Antibody Fv variants against Hyphomicrobiales ferredoxin III

Target, ferredoxin III (residues unprefixed): MTGRFVTRDGSSWVPEYLTAIDGTTCIGCGRCFKVCSREVMHLYGIDDAGEILGICDDEDDDFDGELNRMIMVIDHAGRCIGCGACARVCPKNCQTHVAADKVAA

Starting Fv (heavy chain H:, light chain L:, each numbered sequentially): VH: QITLKESGPTLVKPTQTLTLTCTFSGFPSGSSIKNVSWIRQPPGKALEWLALIYAGNDKANNPSLKSRLTVTKDTSKNQVVLTMTNMDPVDTATYYCARSRKLRDLGYWGQGTLVTVSS VL: DIQMTQSPSSLSTSVGDRVTITCRASQGIYSFLAWYQQKPGKAPKLLIYEASKLHSGVASRFSGSGSGTDFTFTISSLQPEDVATYFCQQELNDPWTFGQGTKLEIK

Here is the predicted structure of the unmutated complex.
């Protein structure tokens, strides 16, 4: 199955799926979300203990003053097509991608 | 409704250090600070981005000015502070603070404060 | 640094006309582009974000398109209150950079 991914000129291409984001390194800049056409990840608020407060879909929400940081969280991993755009824009190298031929079926 | 207001001196002598404060209001409680930028506009010229502080205190500075800039925040006061050292007359500009919505777009701006640098 | 080049630098046209302003990035910026309106003595106002998305409260006559390096801002039917300077801005790489602006006037 893995050899079925080719460019238009017939070169082999292997998707690289996003499998993890290191929340301790992520700065919450939103670049990966903006380039992802599949909504694989979203921006979440976390408190000073690292606990998730909820999704940041209201631009004015500060979670009753508990917001410490914003991080990207993978919440729809199965939508990823392995295009690699998120890796190319991430300024912090906080993402893990795994080649399609190494992902368990 | 979120509002931002810049405060600080309007006249600074060359070589002095400028300190500007951006104060946020319009939130019911706690910190309203997310991602905040400082931007300046010299009279009749294009906008120039100076610095950004993220909610988690990570920072990015314009590299051409990076040794002169410090950005800090005080969430208990809903304030972000810009410090710029060694001011020169070419730094005369209107200084704005602006807040990103949930992403990097600058959806909320202060009114701006004109800072004149002269002897 | 990513250079943002706007065209034209100024434009004078009539109420009701279609206005088009272009912005070119010196390298690909995906859709990390915003358009702002600035009236004399005022702070910039966000109109378009992510190249094509209309900010809340902004009139529907404003639109944006493009991706990569070439972007277009359009006013479908110019109104008197649209007299302003318009700027594009990239937010992919630090430092964030702005176009030099397009001054729009009514004849």
């Amino acid at each position: 199955m893995t050899g079925r991914f080719v460019t238009r000129d017939g070169s082999s291409w292997v998707p690289e799926y996003l499998t993890a984001i290191d929340g301790t390194t992520c700065i919450g800049c939103g670049r990966c979300f903006k380039v992802c056409s599949r909504e694989v990840m979203h921006l979440y608020g976390i408190d000073d203990a690292g606990e998730i407060l909820g999704i940041c879909d209201d631009e004015d929400d500060d979670f009753d003053g508990e917001l410490n940081r914003m991080i990207m969280v993978i919440d729809h991993a199965g939508r990823c097509i392995g295009c690699g755009a998120c890796a190319r824009v991430c300024p912090k190298n906080c993402q893990t991608h795994v080649a399609a031929d190494k992902v368990a079926a | 409704q979120i509002t931002l207001k810049e405060s600080g001196p309007t006249l600074v002598k060359p070589t002095q250090t400028l300190t500007l404060t951006c104060t946020f209001s319009g939130f019911p409680s706690g910190s309203s600070i997310k991602n905040v930028s400082w931007i300046r506009q010299p009279p009749g010229k294009a906008l120039e981005w100076l610095a950004l502080i993220y909610a988690g205190n990570d920072k990015a500075n314009n590299p051409s000015l990076k040794s002169r800039l410090t950005v800090t925040k005080d969430t208990s006061k809903n304030q972000v502070v810009l410090t710029m050292t060694n001011m020169d007359p070419v730094d005369t500009a209107t200084y704005y603070c602006a807040r990103s919505r949930k992403l990097r777009d600058l959806g909320y701006w202060g009114q701006g404060t004109l800072v004149t640098v002269s002897s | 640094d990513i250079q943002m080049t706007q065209s034209p630098s100024s434009l004078s046209t009539s109420v009701g006309d279609r206005v088009t302003i272009t912005c070119r990035a010196s390298q690909g910026i995906y859709s990390f582009l915003a358009w702002y309106q600035q009236k004399p003595g005022k702070a910039p106002k966000l109109l378009i974000y992510e190249a094509s998305k209309l900010h809340s409260g902004v009139a529907s006559r404003f639109s944006g398109s493009g991706s990569g390096t070439d972007f277009t801002f359009t006013i479908s039917s110019l109104q008197p209150e649209d007299v302003a300077t318009y700027f594009c801005q990239q937010e992919l790489n630090d430092p964030w950079t702005f176009g030099q602006g397009t001054k729009l006037e009514i004849k």

All structures and all effects on binding described here were computed rather than measured.

1. H:Asp58→Gly/H:Leu103→Ser/H:Arg104→Ser came out far behind the starting Fv, the initial reference, in the prediction. The old side chains had rested against target Ile27, Lys34 and Arg31, respectively, and the variant could not be placed reliably. Losing that packing probably outweighed any relief of the repulsion between H:Arg104 and Arg31.

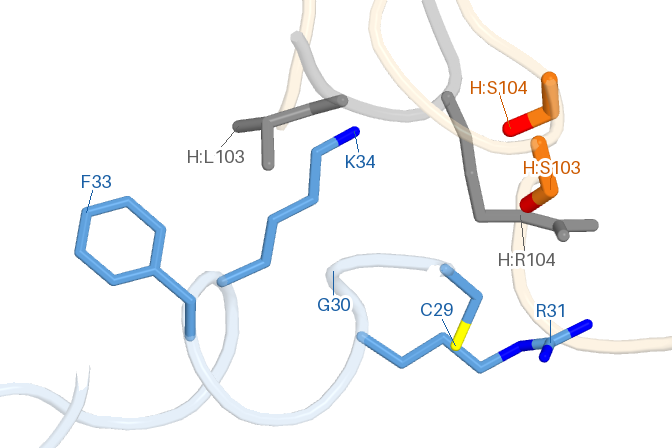
H:Leu103→Ser/H:Arg104→Ser overlaid on the reference pose near Arg31 and Lys34, with old side chains gray, new ones orange and target residues blue. Dashes in these pictures mark polar contacts in a single prediction; the text follows the consensus of the predictions, so the two can differ.

2. H:Gly30→Lys/H:Gly56→Asp was computed to be strongly unfavorable. H:Gly30 had made no lasting contact, while H:Gly56 in CDR-H2 had only grazed Asn68 and Arg69. No dependable pose emerged, and the old contacts explain little, though the loops may have needed glycine's flexibility.

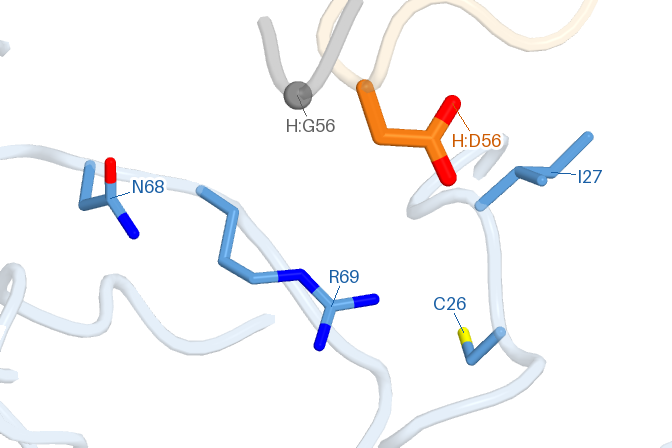
H:Gly56→Asp with target Cys26, Ile27, Asn68 and Arg69.

3. H:Tyr54→Lys/H:Ala55→Asp/L:Glu91→Gln underperformed badly in silico. H:Tyr54 had covered Ile27 and Cys29 in a target loop, H:Ala55 had brushed the Asn68–Met70 strand, and L:Glu91 had formed a salt bridge with Lys34. The new binding geometry was uncertain, but putting charges against nonpolar residues and neutralizing the glutamate could both have hurt.

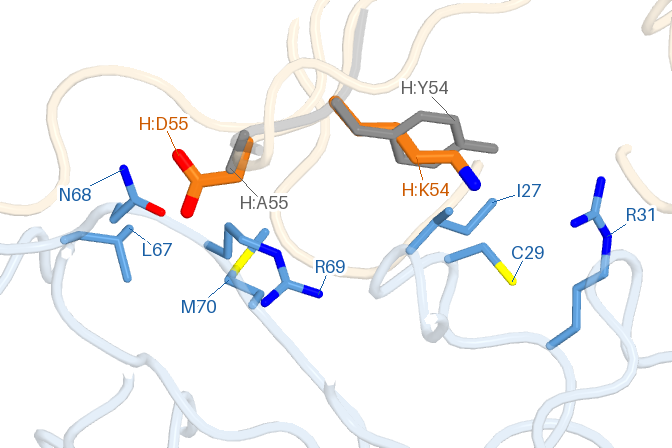
H:Tyr54→Lys/H:Ala55→Asp overlaid on the reference pose near Ile27, Cys29 and Met70.

4. H:Phe27→Arg/H:Tyr54→Leu/H:Arg101→Ile was predicted to destabilize the complex severely. It removed the ring over Ile27 and Cys29 along with the arginine paired with Glu59; H:Phe27 had held no steady contact. With no credible pose to inspect, the loss could not be assigned to one swap.

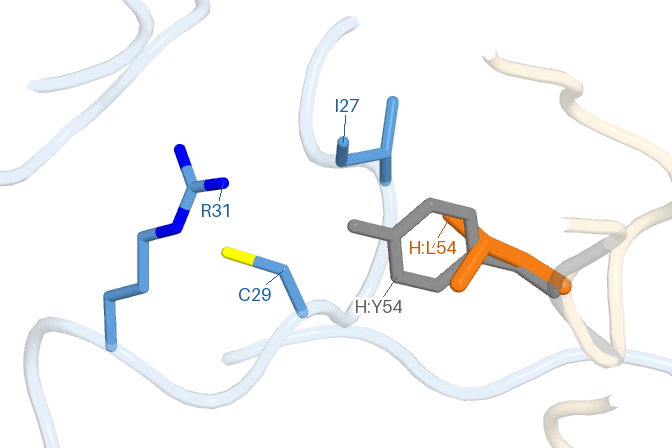
H:Tyr54→Leu with target Ile27, Cys29 and Arg31.

5. H:Asn35→His/H:Asp105→Ser came out ahead in the prediction and became the reference. In CDR-H1, asparagine had scarcely reached Gly28 and Met70, whereas histidine hydrogen-bonded to the Gly28 backbone and leaned on Met70. Neither residue at H:105 engaged the target steadily. Elsewhere, the H:Leu103 backbone gained a hydrogen bond to Lys34, and H:Tyr108 lost its bond to Asp60. The gain could reflect histidine's closer fit, an indirect effect of serine on CDR-H3, or both.

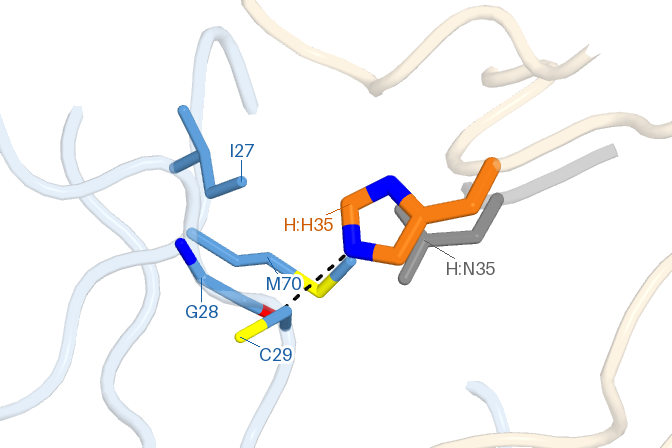
H:Asn35→His with target Gly28 and Met70.

6. H:His35→Asn/H:Asp58→Thr/L:Glu91→Asp fell far behind the new reference in the prediction. It withdrew the histidine from Gly28 and Met70, replaced the aspartate lying against Ile27, and shortened a glutamate that by now only skimmed Arg31 and Lys34. Its placement was too uncertain to show what the replacements did.

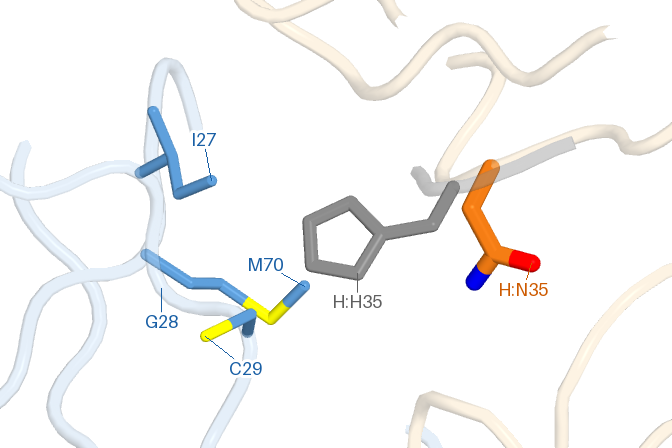
H:His35→Asn overlaid on the reference pose near Gly28 and Met70.

7. H:Lys34→Tyr/L:Asp94→Tyr was computed to be highly unfavorable. The binder's lysine had lain along Asp60, Leu67 and Met70 while hydrogen-bonding to the Asp61 backbone, and L:Asp94 had formed a salt bridge with Arg31. No trustworthy pose resulted. Neutral, bulky rings probably suited neither the acidic loop nor the basic helix.

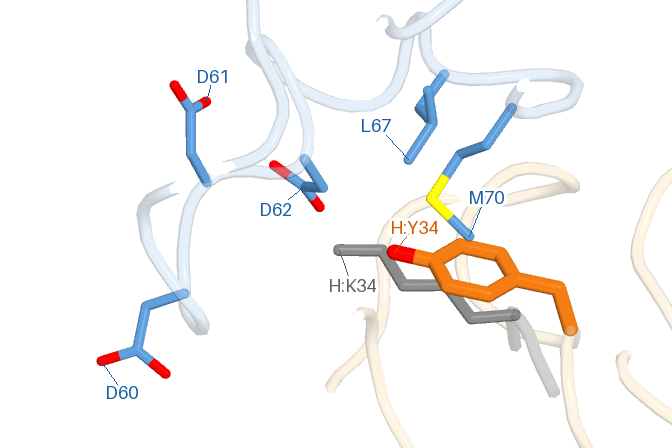
H:Lys34→Tyr with target Asp60, Asp61, Leu67 and Met70.

8. H:His35→Asn/H:Asp58→Thr underperformed by a wide margin in silico. The residues contacting Gly28, Met70 and Ile27 changed as in trial 6, and the pose was again unresolved. Since L:Glu91 was intact, the heavy-chain pair was enough for a large predicted loss.

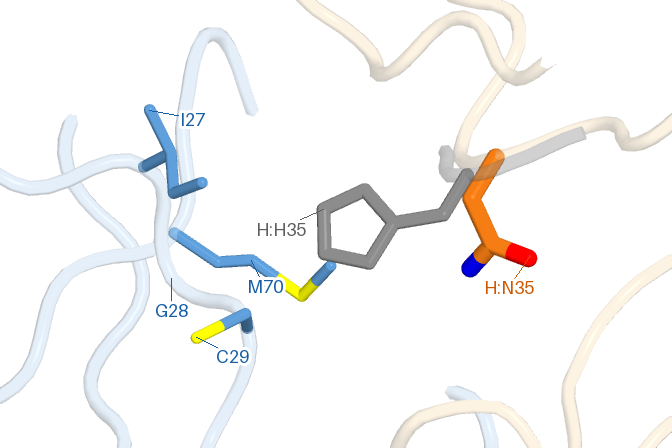
H:His35→Asn superimposed on the reference pose beside Ile27, Gly28, Cys29 and Met70.

9. H:Ser32→Val was predicted to destabilize the complex. Serine had lightly touched Asp62 and Leu67, and valine settled against Leu67. The added nonpolar contact did not pay off, perhaps because a small hydroxyl group is a better neighbor for Asp62 than a branched hydrocarbon.

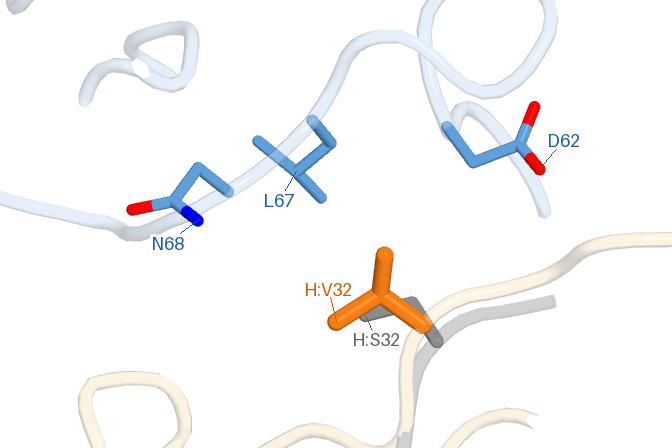
H:Ser32→Val with target Asp62, Leu67 and Asn68.

10. H:Pro28→Ser/H:Asp58→Thr finished far behind in the prediction. The proline had no persistent target contact, the aspartate had sat against Ile27, and the variant found no convincing pose. H:Asp58→Thr, shared with trials 6 and 8, was the likelier culprit, although losing proline could also have loosened CDR-H1.

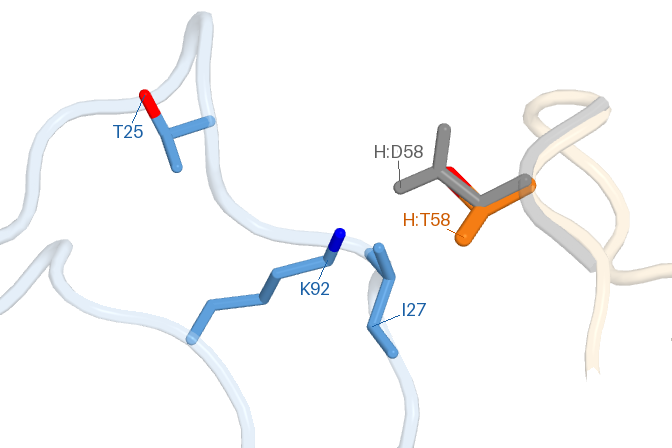
H:Asp58→Thr overlaid on the reference pose near Thr25, Ile27 and Lys92.

11. H:Ser29→Arg was computed to be about neutral and was not kept. Serine's hydrogen bond to Asp62 disappeared and arginine found no stable partner, while H:Ile2 came to rest on Asp60. Adding positive charge near the acidic loop apparently achieved little without an actual pairing.

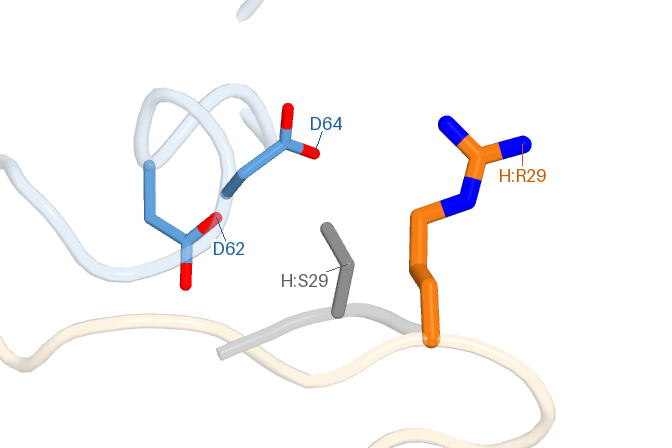
H:Ser29→Arg with target Asp62 and Asp64.

12. H:His35→Asn/H:Ser100→Glu/L:Asn93→Ser outperformed the reference in silico and replaced it. Where serine had made no steady contact, H:Glu100 formed a salt bridge with Lys34 on the target helix. H:Asn35 kept the Gly28 backbone bond but gave up the Met70 packing, and L:93 stayed out of steady contact. H:Ala55 now met Met70 and H:Ile2 met Asp60, while H:Arg99 lost its salt bridge to Asp60. The new charge pair plausibly helped, though it was not tested alone. Asparagine's acceptability here also cast further suspicion on H:Asp58→Thr in trial 8.

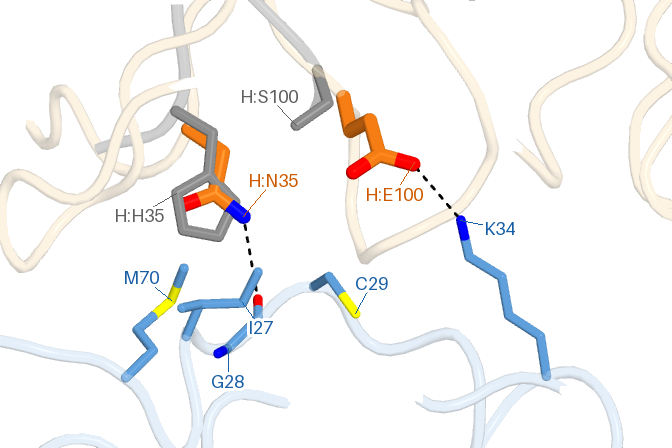
H:His35→Asn/H:Ser100→Glu with target Gly28, Lys34 and Met70.

13. H:Ser31→Arg/H:Ala55→Trp/H:Arg99→His was predicted to destabilize the complex greatly. H:Ser31 had just grazed Asp62, whereas arginine stretched along Glu59–Asp61 and paired with Glu59. Tryptophan extended alanine's Met70 contact to Leu67 and Arg69 and bonded to the Asn68 backbone. However, H:His99 lost arginine's bond to the Glu59 backbone, and H:Asn35 let go of Gly28. Those losses, or the strain of fitting larger side chains, may have outweighed the added contacts.

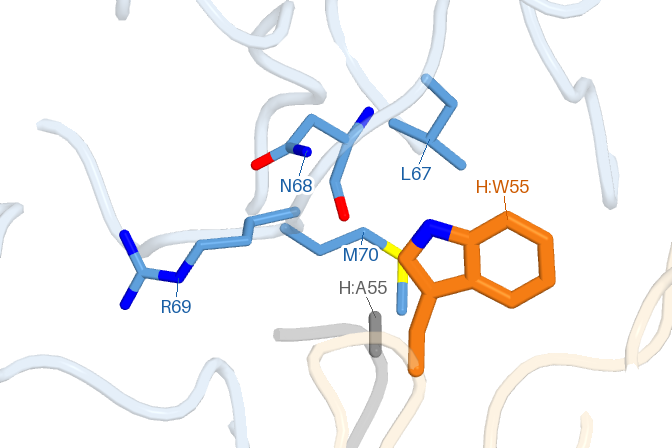
H:Ala55→Trp with target Leu67, Asn68, Arg69 and Met70.

14. H:Lys34→Trp/H:Glu100→Tyr/L:Leu92→Tyr came out behind in the prediction. Tryptophan still covered Leu67 and Met70 but lacked lysine's bonds to the Glu59 and Asp61 backbone, and H:Tyr100 forfeited the salt bridge to target Lys34. L:Tyr92 preserved leucine's Arg31 and Val89 contacts and added a bond to the Arg88 backbone. That gain, and new H:Lys102 bonds to the acidic loop, seemingly could not make up for the lost charged groups.

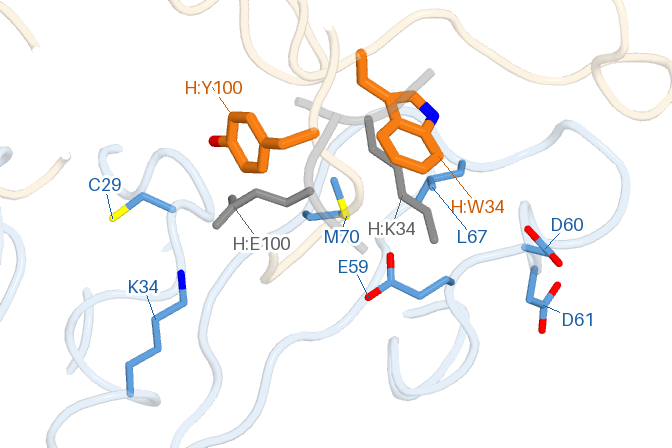
H:Lys34→Trp/H:Glu100→Tyr with target Lys34, Glu59, Asp61, Leu67 and Met70.

15. H:Arg101→Ile/L:Glu91→Ala/L:Asp94→Tyr underperformed heavily in silico. It removed the salt bridges from H:Arg101 to Glu59 and from L:Asp94 to Arg31, plus the glancing contacts of L:Glu91, and gave no reliable pose. Each position had also changed in an earlier large loss, so the cause remained ambiguous.

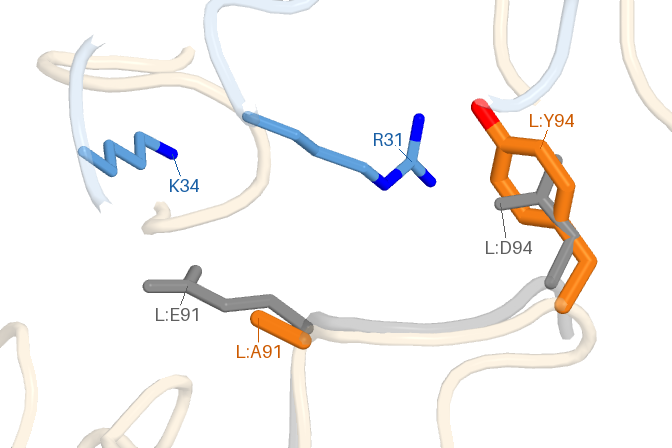
L:Asp94→Tyr/L:Glu91→Ala overlaid on the reference pose near Arg31 and Lys34.

16. H:Arg101→Tyr was computed to be favorable and became the reference. Tyrosine lay against Glu59 as arginine had, without the salt bridge. H:Ser31 gained hydrogen bonds to the Gly65 and Leu67 backbone, while the H:Ile2 contact with Asp60 and the H:Asn35 bond to Gly28 lapsed. The charge was evidently dispensable here, and the flat ring may have let CDR-H1 seat more closely.

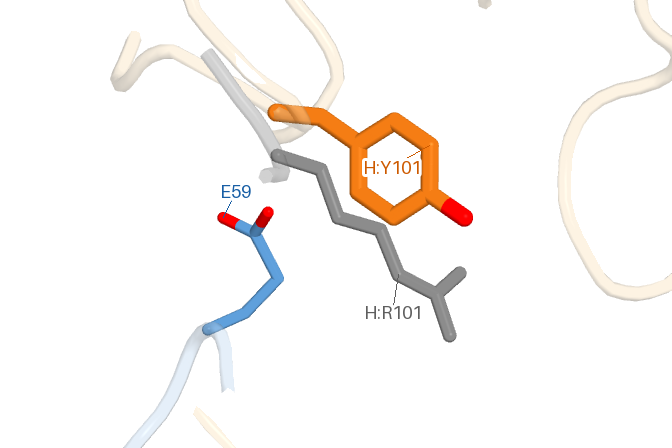
H:Arg101→Tyr with target Glu59.

The best design was that of trial 16, far ahead of the start in the prediction. It carried H:Ser100→Glu/H:Arg101→Tyr/H:Asp105→Ser/L:Asn93→Ser, with H:35 back at asparagine.

Final Fv: VH: QITLKESGPTLVKPTQTLTLTCTFSGFPSGSSIKNVSWIRQPPGKALEWLALIYAGNDKANNPSLKSRLTVTKDTSKNQVVLTMTNMDPVDTATYYCAREYKLRSLGYWGQGTLVTVSS VL: DIQMTQSPSSLSTSVGDRVTITCRASQGIYSFLAWYQQKPGKAPKLLIYEASKLHSGVASRFSGSGSGTDFTFTISSLQPEDVATYFCQQELSDPWTFGQGTKLEIK

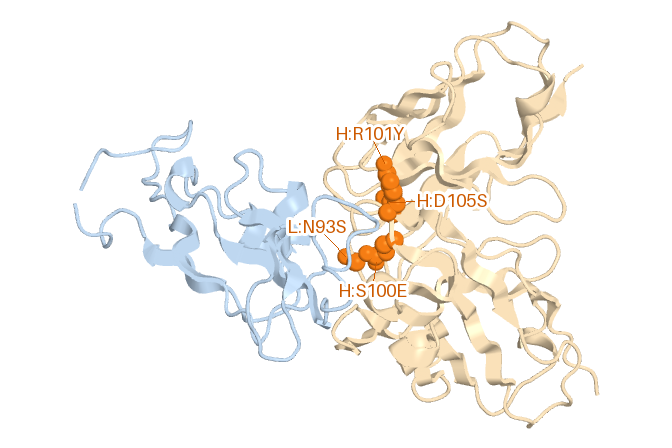
The final complex, with the target pale blue, the binder pale orange and side chains that differ from the start as orange spheres.

Along the target's acidic loop, the predictions favor hydrogen bonding and close fit over simply adding positive charge. H:Lys34 bonded to the loop backbone while lying across Leu67 and Met70, H:Arg99 paired with Glu59, and serines at H:31 and H:32 supplied small polar groups. At H:101 they favor tyrosine, the only improvement isolated as a single swap.

Opposite the basic helix, they favor acidic side chains flanked by nonpolar ones. In the final model, L:Asp94 paired with Arg31 and L:Glu50 with Lys34, while L:Tyr30, L:Phe32 and L:Leu92 together covered Val35 and Val89. H:Glu100 remained, although its earlier salt bridge was no longer evident. Nearby, H:Tyr54 and H:Asp58 lay on Ile27, and H:Leu103 on Gly30 and Leu43.

The predictions disfavor valine at H:32. Less certainly, because these swaps came in groups, they also disfavor aromatics at H:34, bulk or charge at H:55, and replacing H:Tyr54, H:Asp58, L:Glu91, L:Asp94 or the glycines at H:30 and H:56.